The clamp loader subunit targeted here, possibly one domain of the full protein, presents a site of mixed character. Acidic Asp5, Glu15 and Glu135 lie among basic Arg11, Lys61, Arg67 and Lys126. Loops at Tyr7 to Arg11 and Thr122 to Lys126 expose backbone polar groups, while Phe21, His57, Tyr60, Met123 and Ile130 offer greasy or aromatic surface. A binder must bury the greasy parts without leaving charges or backbone groups unsatisfied. Everything below, structures and outcomes alike, is computed: a structure prediction model's view of the interface sets each verdict, and no assay has tested any of it.

Target sequence: MAIIDIYSGSRDWVERELSNFTEHPFTFDGVYYRTIEAFLQSLKYENPPDINNLRGHEVYKVCHSNRGWQKDFTMWYKGKPVNRLSEAYSNLLYNAYLSMAEQNKSFLEALVHSKPHVLAHTMGCKDPHITILTEKEFCDILNEIREQL

The binder is a 72-residue helical miniprotein, and helices 3 and 4 supply its starting interface.

Starting binder sequence: MKVKFTEEQAERYRELLKIEDLEEMFEFLEKNPDVKVKIIRLLEENGDYDGADKLRFIFEHGDKEGFKEYLN

The first variant is E60A, in helix 4. In the starting design, Glu60 hydrogen-bonds to the target's His121 and pairs backbone to backbone with Gly9. The change is predicted to impair binding, so the starting design remains the best design so far. Ala60 is not placed confidently enough for its contacts to be read, but alanine cannot replace the carboxylate's hydrogen bond, which may be the cost.

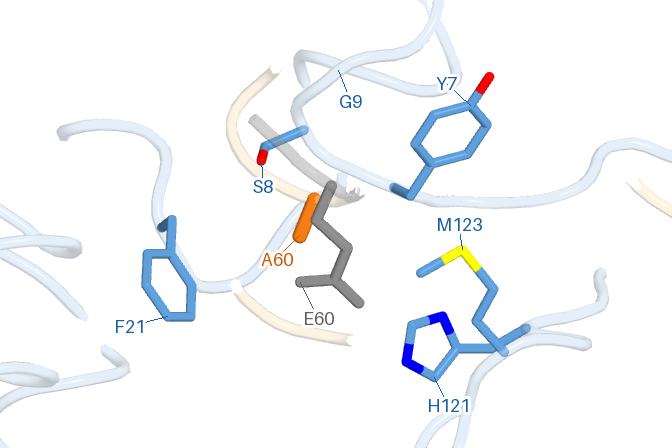
E60A, with the old side chain in gray, the new one in orange and target residues, including Gly9 and His121, in blue. These views use one predicted model apiece and draw its polar contacts as dashes; the text follows the consensus of the predictions, so the two can differ.

P33R changes a residue at helix 3 that has no steady target contact. This variant is predicted to improve binding and becomes the best design so far. Arg33 hydrogen-bonds to and packs against the target's Tyr7, and forms a salt bridge with Glu15. A positive charge facing an acidic residue is the likely benefit.

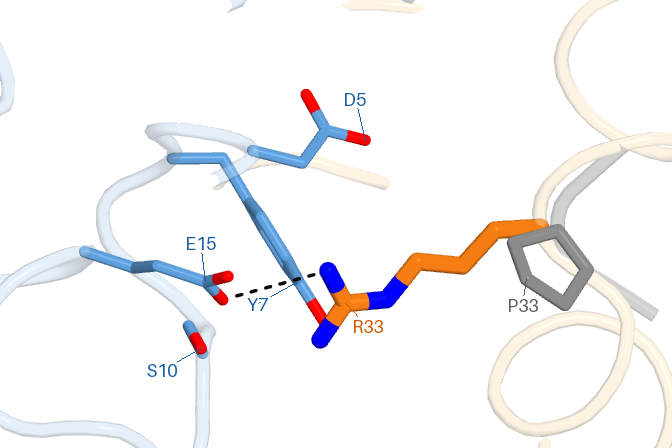
P33R beside the target's Asp5, Tyr7, Ser10 and Glu15.

H61F replaces a helix 4 histidine that packs against the target's Phe21. The complex is predicted to be more stable, and Phe61 is carried forward. It contacts both Phe21 and His57, although the binder's Phe57 gives up its own contact with Phe21. A less polar aromatic ring probably suits this aromatic pocket better.

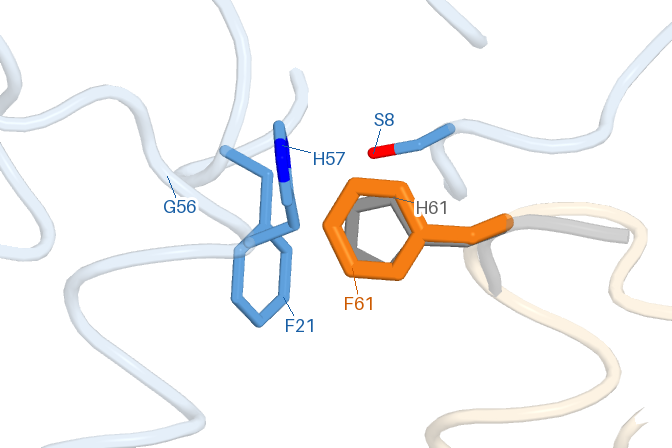
H61F near the target's Phe21, Gly56 and His57.

E30W is made in helix 2, where Glu30 hydrogen-bonds to the target's Tyr7. It is predicted to bind more weakly and is not kept. Trp30 does pack against Tyr7 and Gly9, but the glutamate's hydrogen bond is gone, and the added surface contact apparently doesn't compensate.

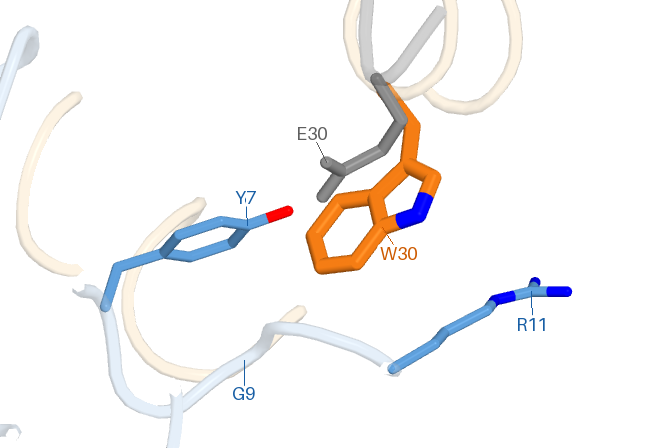
E30W facing the target's Tyr7, Gly9 and Arg11.

K54L+F57V+E60R changes three helix 4 positions together. Lys54 only grazes the target's Tyr60; Phe57 packs against His57, Tyr60 and Lys61; Glu60 hydrogen-bonds to Ser8 and Ser19, pairs with Gly9's backbone and packs against Tyr7, Ser8 and Phe21. The combination is predicted to diminish binding greatly, and the best design so far stands. None of the three new side chains has a confident placement. Losing an aromatic ring and reversing a charge could both hurt, but this variant cannot apportion the blame.

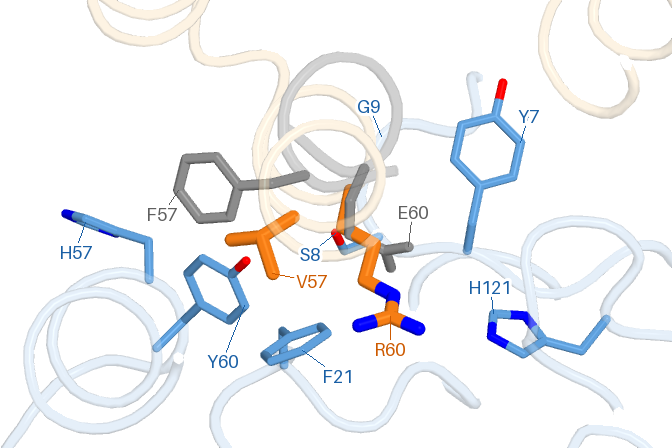
E60R and F57V from the triple change, with target residues including Ser8, Phe21, His57 and Tyr60.

V37Y enlarges a helix 3 valine that packs against the target's Thr122 and Met123. It is predicted to destabilize the complex severely, so Val37 stays. On paper Tyr37 gains contacts, keeping Thr122 and Met123 while adding a hydrogen bond to Asp5, though the binder's Lys36 no longer packs against Met123. The contacts do not account for so large a loss; the extra bulk may be hard to accommodate.

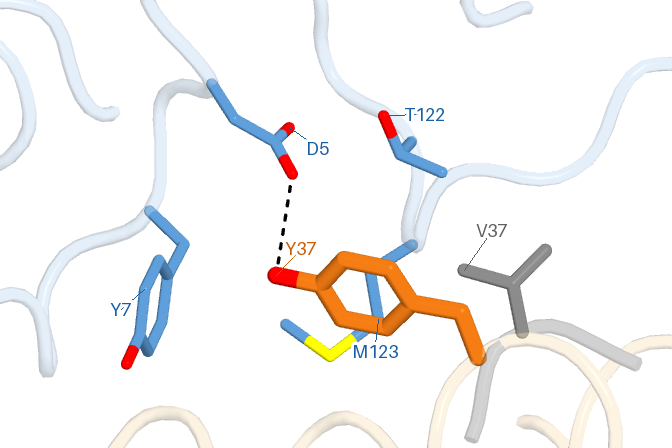
V37Y among the target's Asp5, Tyr7, Thr122 and Met123.

E60D shortens Glu60 while keeping its charge, at the position that reaches Ser8 and Ser19 and pairs with Gly9. Predicted binding is essentially unchanged, and Glu60 is retained. Asp60 still hydrogen-bonds to Ser8, pairs with Gly9's backbone and packs against Phe21, while losing Ser19 and Tyr7. Keeping the acidic group near Ser8 may be why little changes.

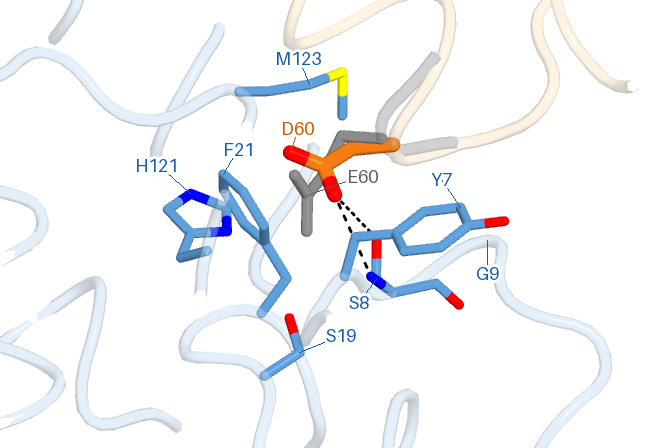
E60D near the target's Tyr7, Ser8, Gly9, Ser19 and Phe21.

K36L acts in helix 3, where Lys36 packs against the target's Met123. This variant is predicted to bind more tightly and becomes the best design so far. Oddly, Leu36 itself only brushes Met123; Arg33 now packs there, but loses its salt bridge with Glu15. The contacts explain little, although an uncharged side chain should be more at home beside methionine.

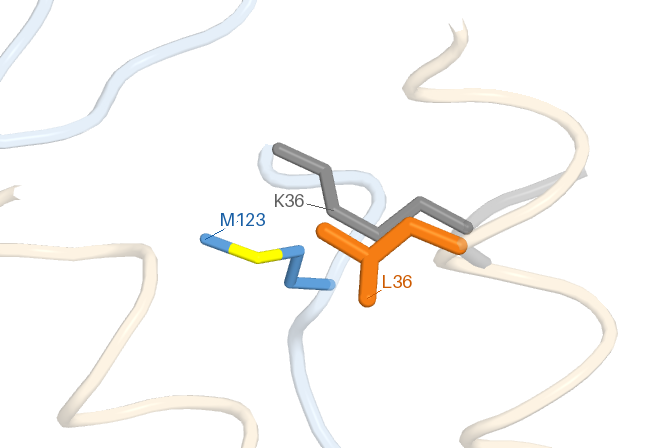
K36L beside the target's Met123.

E30F returns to helix 2, where Glu30 now has no steady target contact. Binding is predicted to stay about the same, so Glu30 is kept. Phe30 merely skims Gly9, which is consistent with a negligible effect.

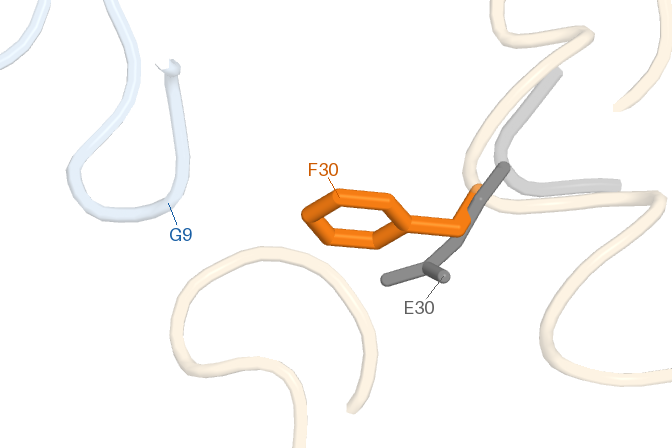
E30F near the target's Gly9.

R56D reverses a charge in helix 4. Arg56 hydrogen-bonds to the backbone of the target's Met123 and packs against Met123 and Cys125. The change is predicted to impair binding drastically, and Arg56 stays. Asp56 hydrogen-bonds to Tyr60 instead, and Arg41 also loses its hydrogen bonds to the backbones of Thr122 and Gly124. The shorter, oppositely charged side chain probably cannot replace arginine's hold on this loop.

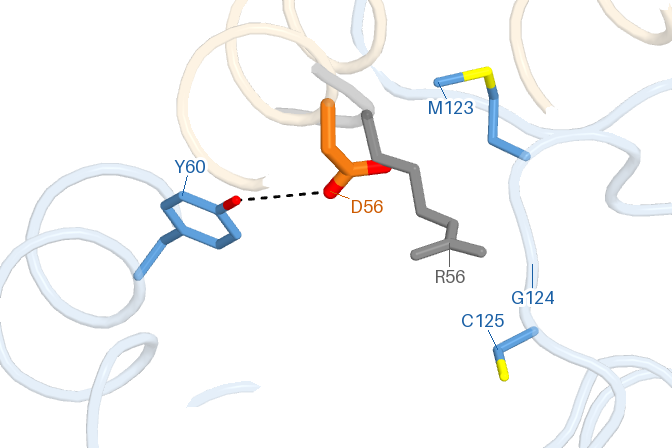
R56D with the target's Tyr60, Met123, Gly124 and Cys125.

Y49S trims a helix 4 tyrosine that packs against the target's Ile130. It is predicted to destabilize the complex, and Tyr49 is retained. Ser49 makes only marginal contact with Ile130 and Arg67; a small polar side chain likely covers too little of the greasy isoleucine.

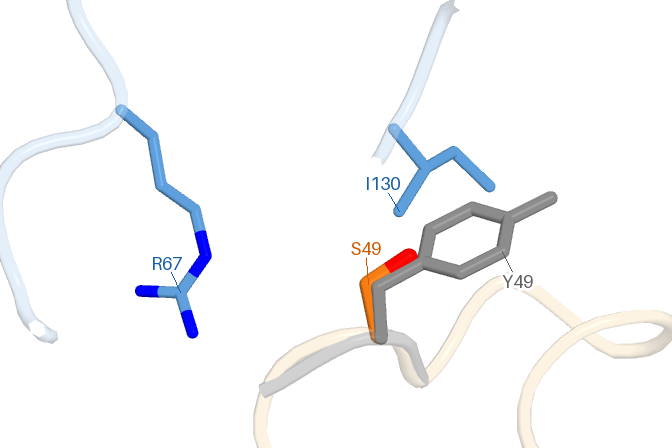
Y49S near the target's Arg67 and Ile130.

F57L, also in helix 4, alters a phenylalanine that packs against the target's His57 and Tyr60. The variant is predicted to bind more weakly, leaving the best design so far in place. Leu57 keeps Tyr60 and picks up Phe21 but loses His57. Leucine is greasy but not aromatic, which may matter beside these rings.

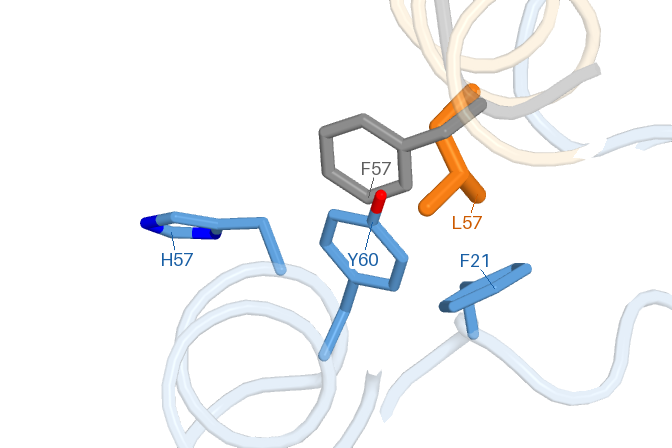
F57L with the target's Phe21, His57 and Tyr60.

R33A removes the arginine introduced earlier in helix 3, which now forms a salt bridge with the target's Asp5 and packs against Tyr7 and Met123. It is predicted to diminish binding greatly, so Arg33 remains. Ala33 has no steady target contact; losing both the charge pairing and the long side chain's packing plausibly explains the damage.

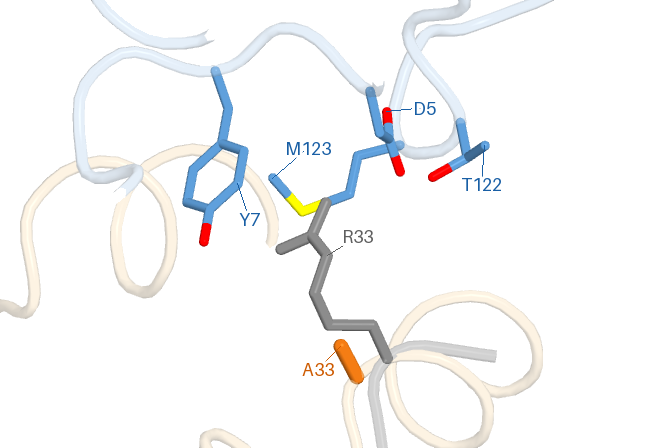
R33A among the target's Asp5, Tyr7, Thr122 and Met123.

D50E lengthens a helix 4 acid that forms a salt bridge with the target's Arg67. Predicted binding barely moves, and Asp50 is kept. Glu50 has only slight contact with Arg67, yet the negative charge is preserved, which may be enough here.

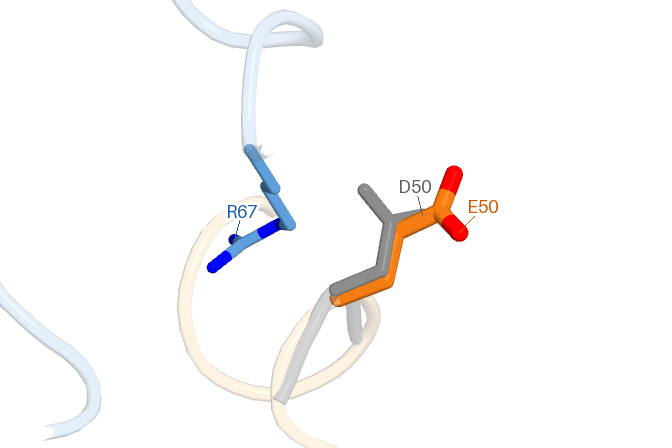
D50E facing the target's Arg67.

R41Y replaces a helix 3 arginine that hydrogen-bonds to the backbones of the target's Thr122 and Gly124, despite sitting near like-charged Lys126. The variant is predicted to impair binding, and Arg41 stays. Tyr41 keeps the bond to Gly124 and packs against Lys126, but loses the one to Thr122, a likely cause.

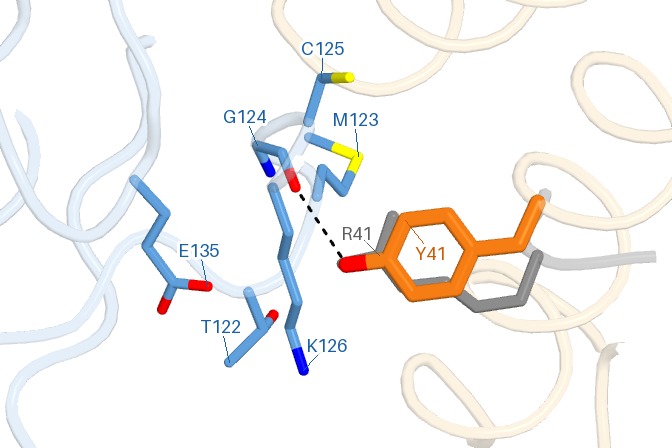
R41Y beside the target's Thr122, Gly124, Lys126 and Glu135.

D53E extends another helix 4 acid, one that lightly touches the target's Tyr60 and Arg67. It is predicted to bind more weakly and is not adopted. Glu53 actually gains a salt bridge with Arg67 and packs against Tyr60, while the binder's Phe57 loses His57. That lost aromatic contact may contribute, but the contacts alone don't settle the matter.

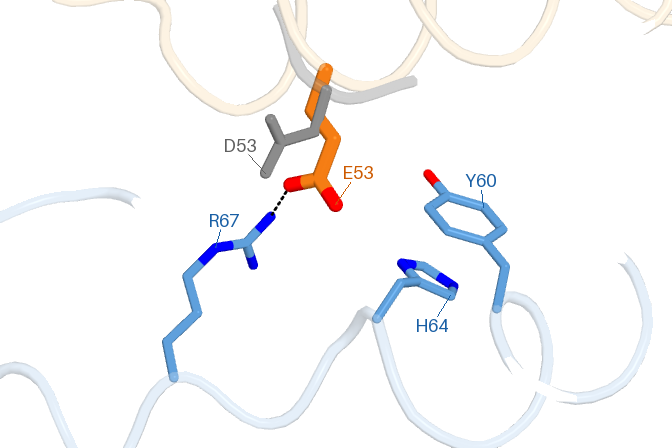
D53E near the target's Tyr60, His64 and Arg67.

Y70F removes a hydroxyl in helix 5, at a residue with no steady target contact. Predicted binding is essentially unaltered, and Tyr70 is kept. Phe70 makes no steady contact either, as expected for a position away from the interface.

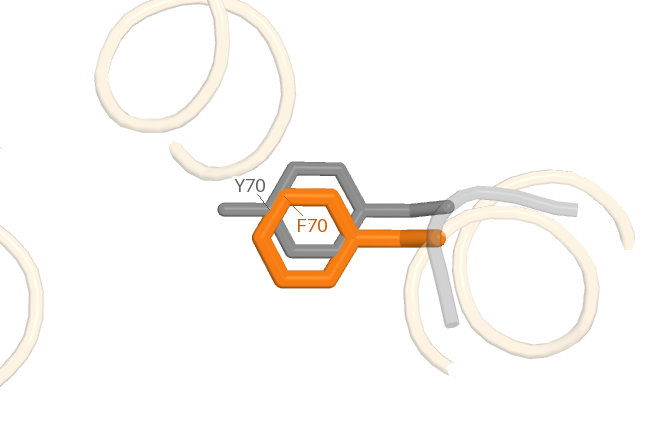
Y70F, with no target residue close enough to be drawn.

E30F+K31E+E60A joins two helix 2 changes to one in helix 4. Glu30 and Lys31 have no steady target contact; Glu60 hydrogen-bonds to Ser8, pairs with Gly9's backbone and packs against Tyr7, Ser8 and Phe21. The combination is predicted to improve binding and becomes the best design so far. Phe30 packs against Gly9 and Arg11, Glu31 forms a salt bridge with Arg11, and Ala60 keeps its backbone pairing with Gly9. Arg33 also gains hydrogen bonds to Ser10 and to Asp5's backbone. The new charge pair with Arg11 is a plausible contributor, but K31E is never tested alone, so the credit stays shared.

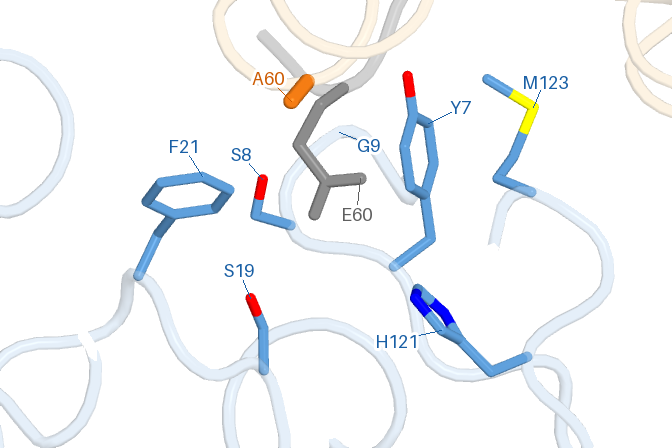
E60A from the triple change, with target residues including Tyr7, Ser8, Gly9 and Phe21.

A60R then places a long, positive side chain where Ala60 packs against the target's Tyr7 and its backbone hydrogen-bonds to Tyr7, Ser8 and Gly9. It is predicted to destabilize the complex severely, and Ala60 stays. Arg60 packs against Tyr7 and Phe21, but only the backbone bond to Ser8 remains, and Arg33 no longer packs against Asp5. The larger side chain probably disturbs this close backbone contact.

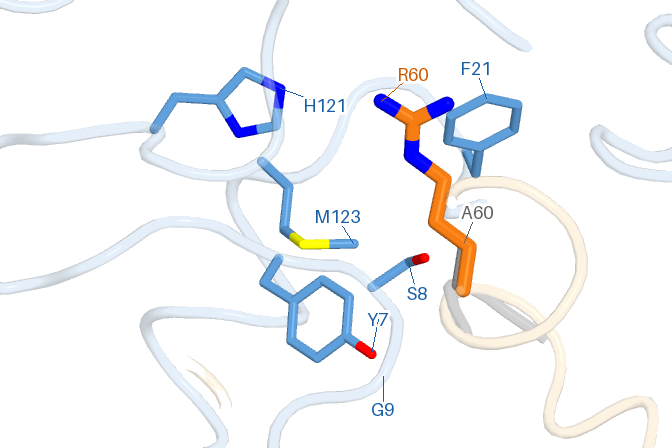
A60R near the target's Tyr7, Ser8, Gly9 and Phe21.

The overall best is therefore the E30F+K31E+E60A variant, which also carries P33R, H61F and K36L. It is predicted to bind far more tightly than the starting design.

Final binder sequence: MKVKFTEEQAERYRELLKIEDLEEMFEFLFENRDVLVKIIRLLEENGDYDGADKLRFIFAFGDKEGFKEYLN

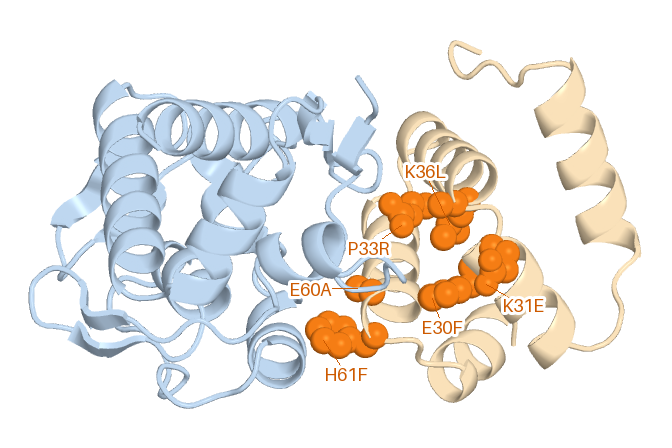
The whole final complex, with the target in pale blue, the binder in pale orange and the side chains that differ from the start as orange spheres.

For this target, the predictions favor arginine at three binder positions: 33, facing Asp5, Glu15 and Tyr7, and 41 and 56, which hold the backbone of the Thr122 to Cys125 loop. Alanine at 33, tyrosine at 41 and aspartate at 56 all fare worse. Around Met123, they favor leucine at 36 and compact valine at 37, not tyrosine. Aromatic side chains suit 57 and 61, against Phe21, His57 and Tyr60, and tyrosine at 49 covers Ile130 better than serine.

Near Arg67, either acid serves at 50, but aspartate is preferred to glutamate at 53. Position 60 depends on its surroundings: glutamate and aspartate are nearly equivalent, alanine hurts alone yet belongs to a successful combination, and arginine is best avoided. In helix 2, phenylalanine at 30 is neutral alone and tryptophan unfavorable; pairing phenylalanine with glutamate at 31, near Arg11, looks promising, though its separate value is unproven. Above all, added contacts are no guarantee: V37Y and D53E both gain some and are still predicted to bind more weakly.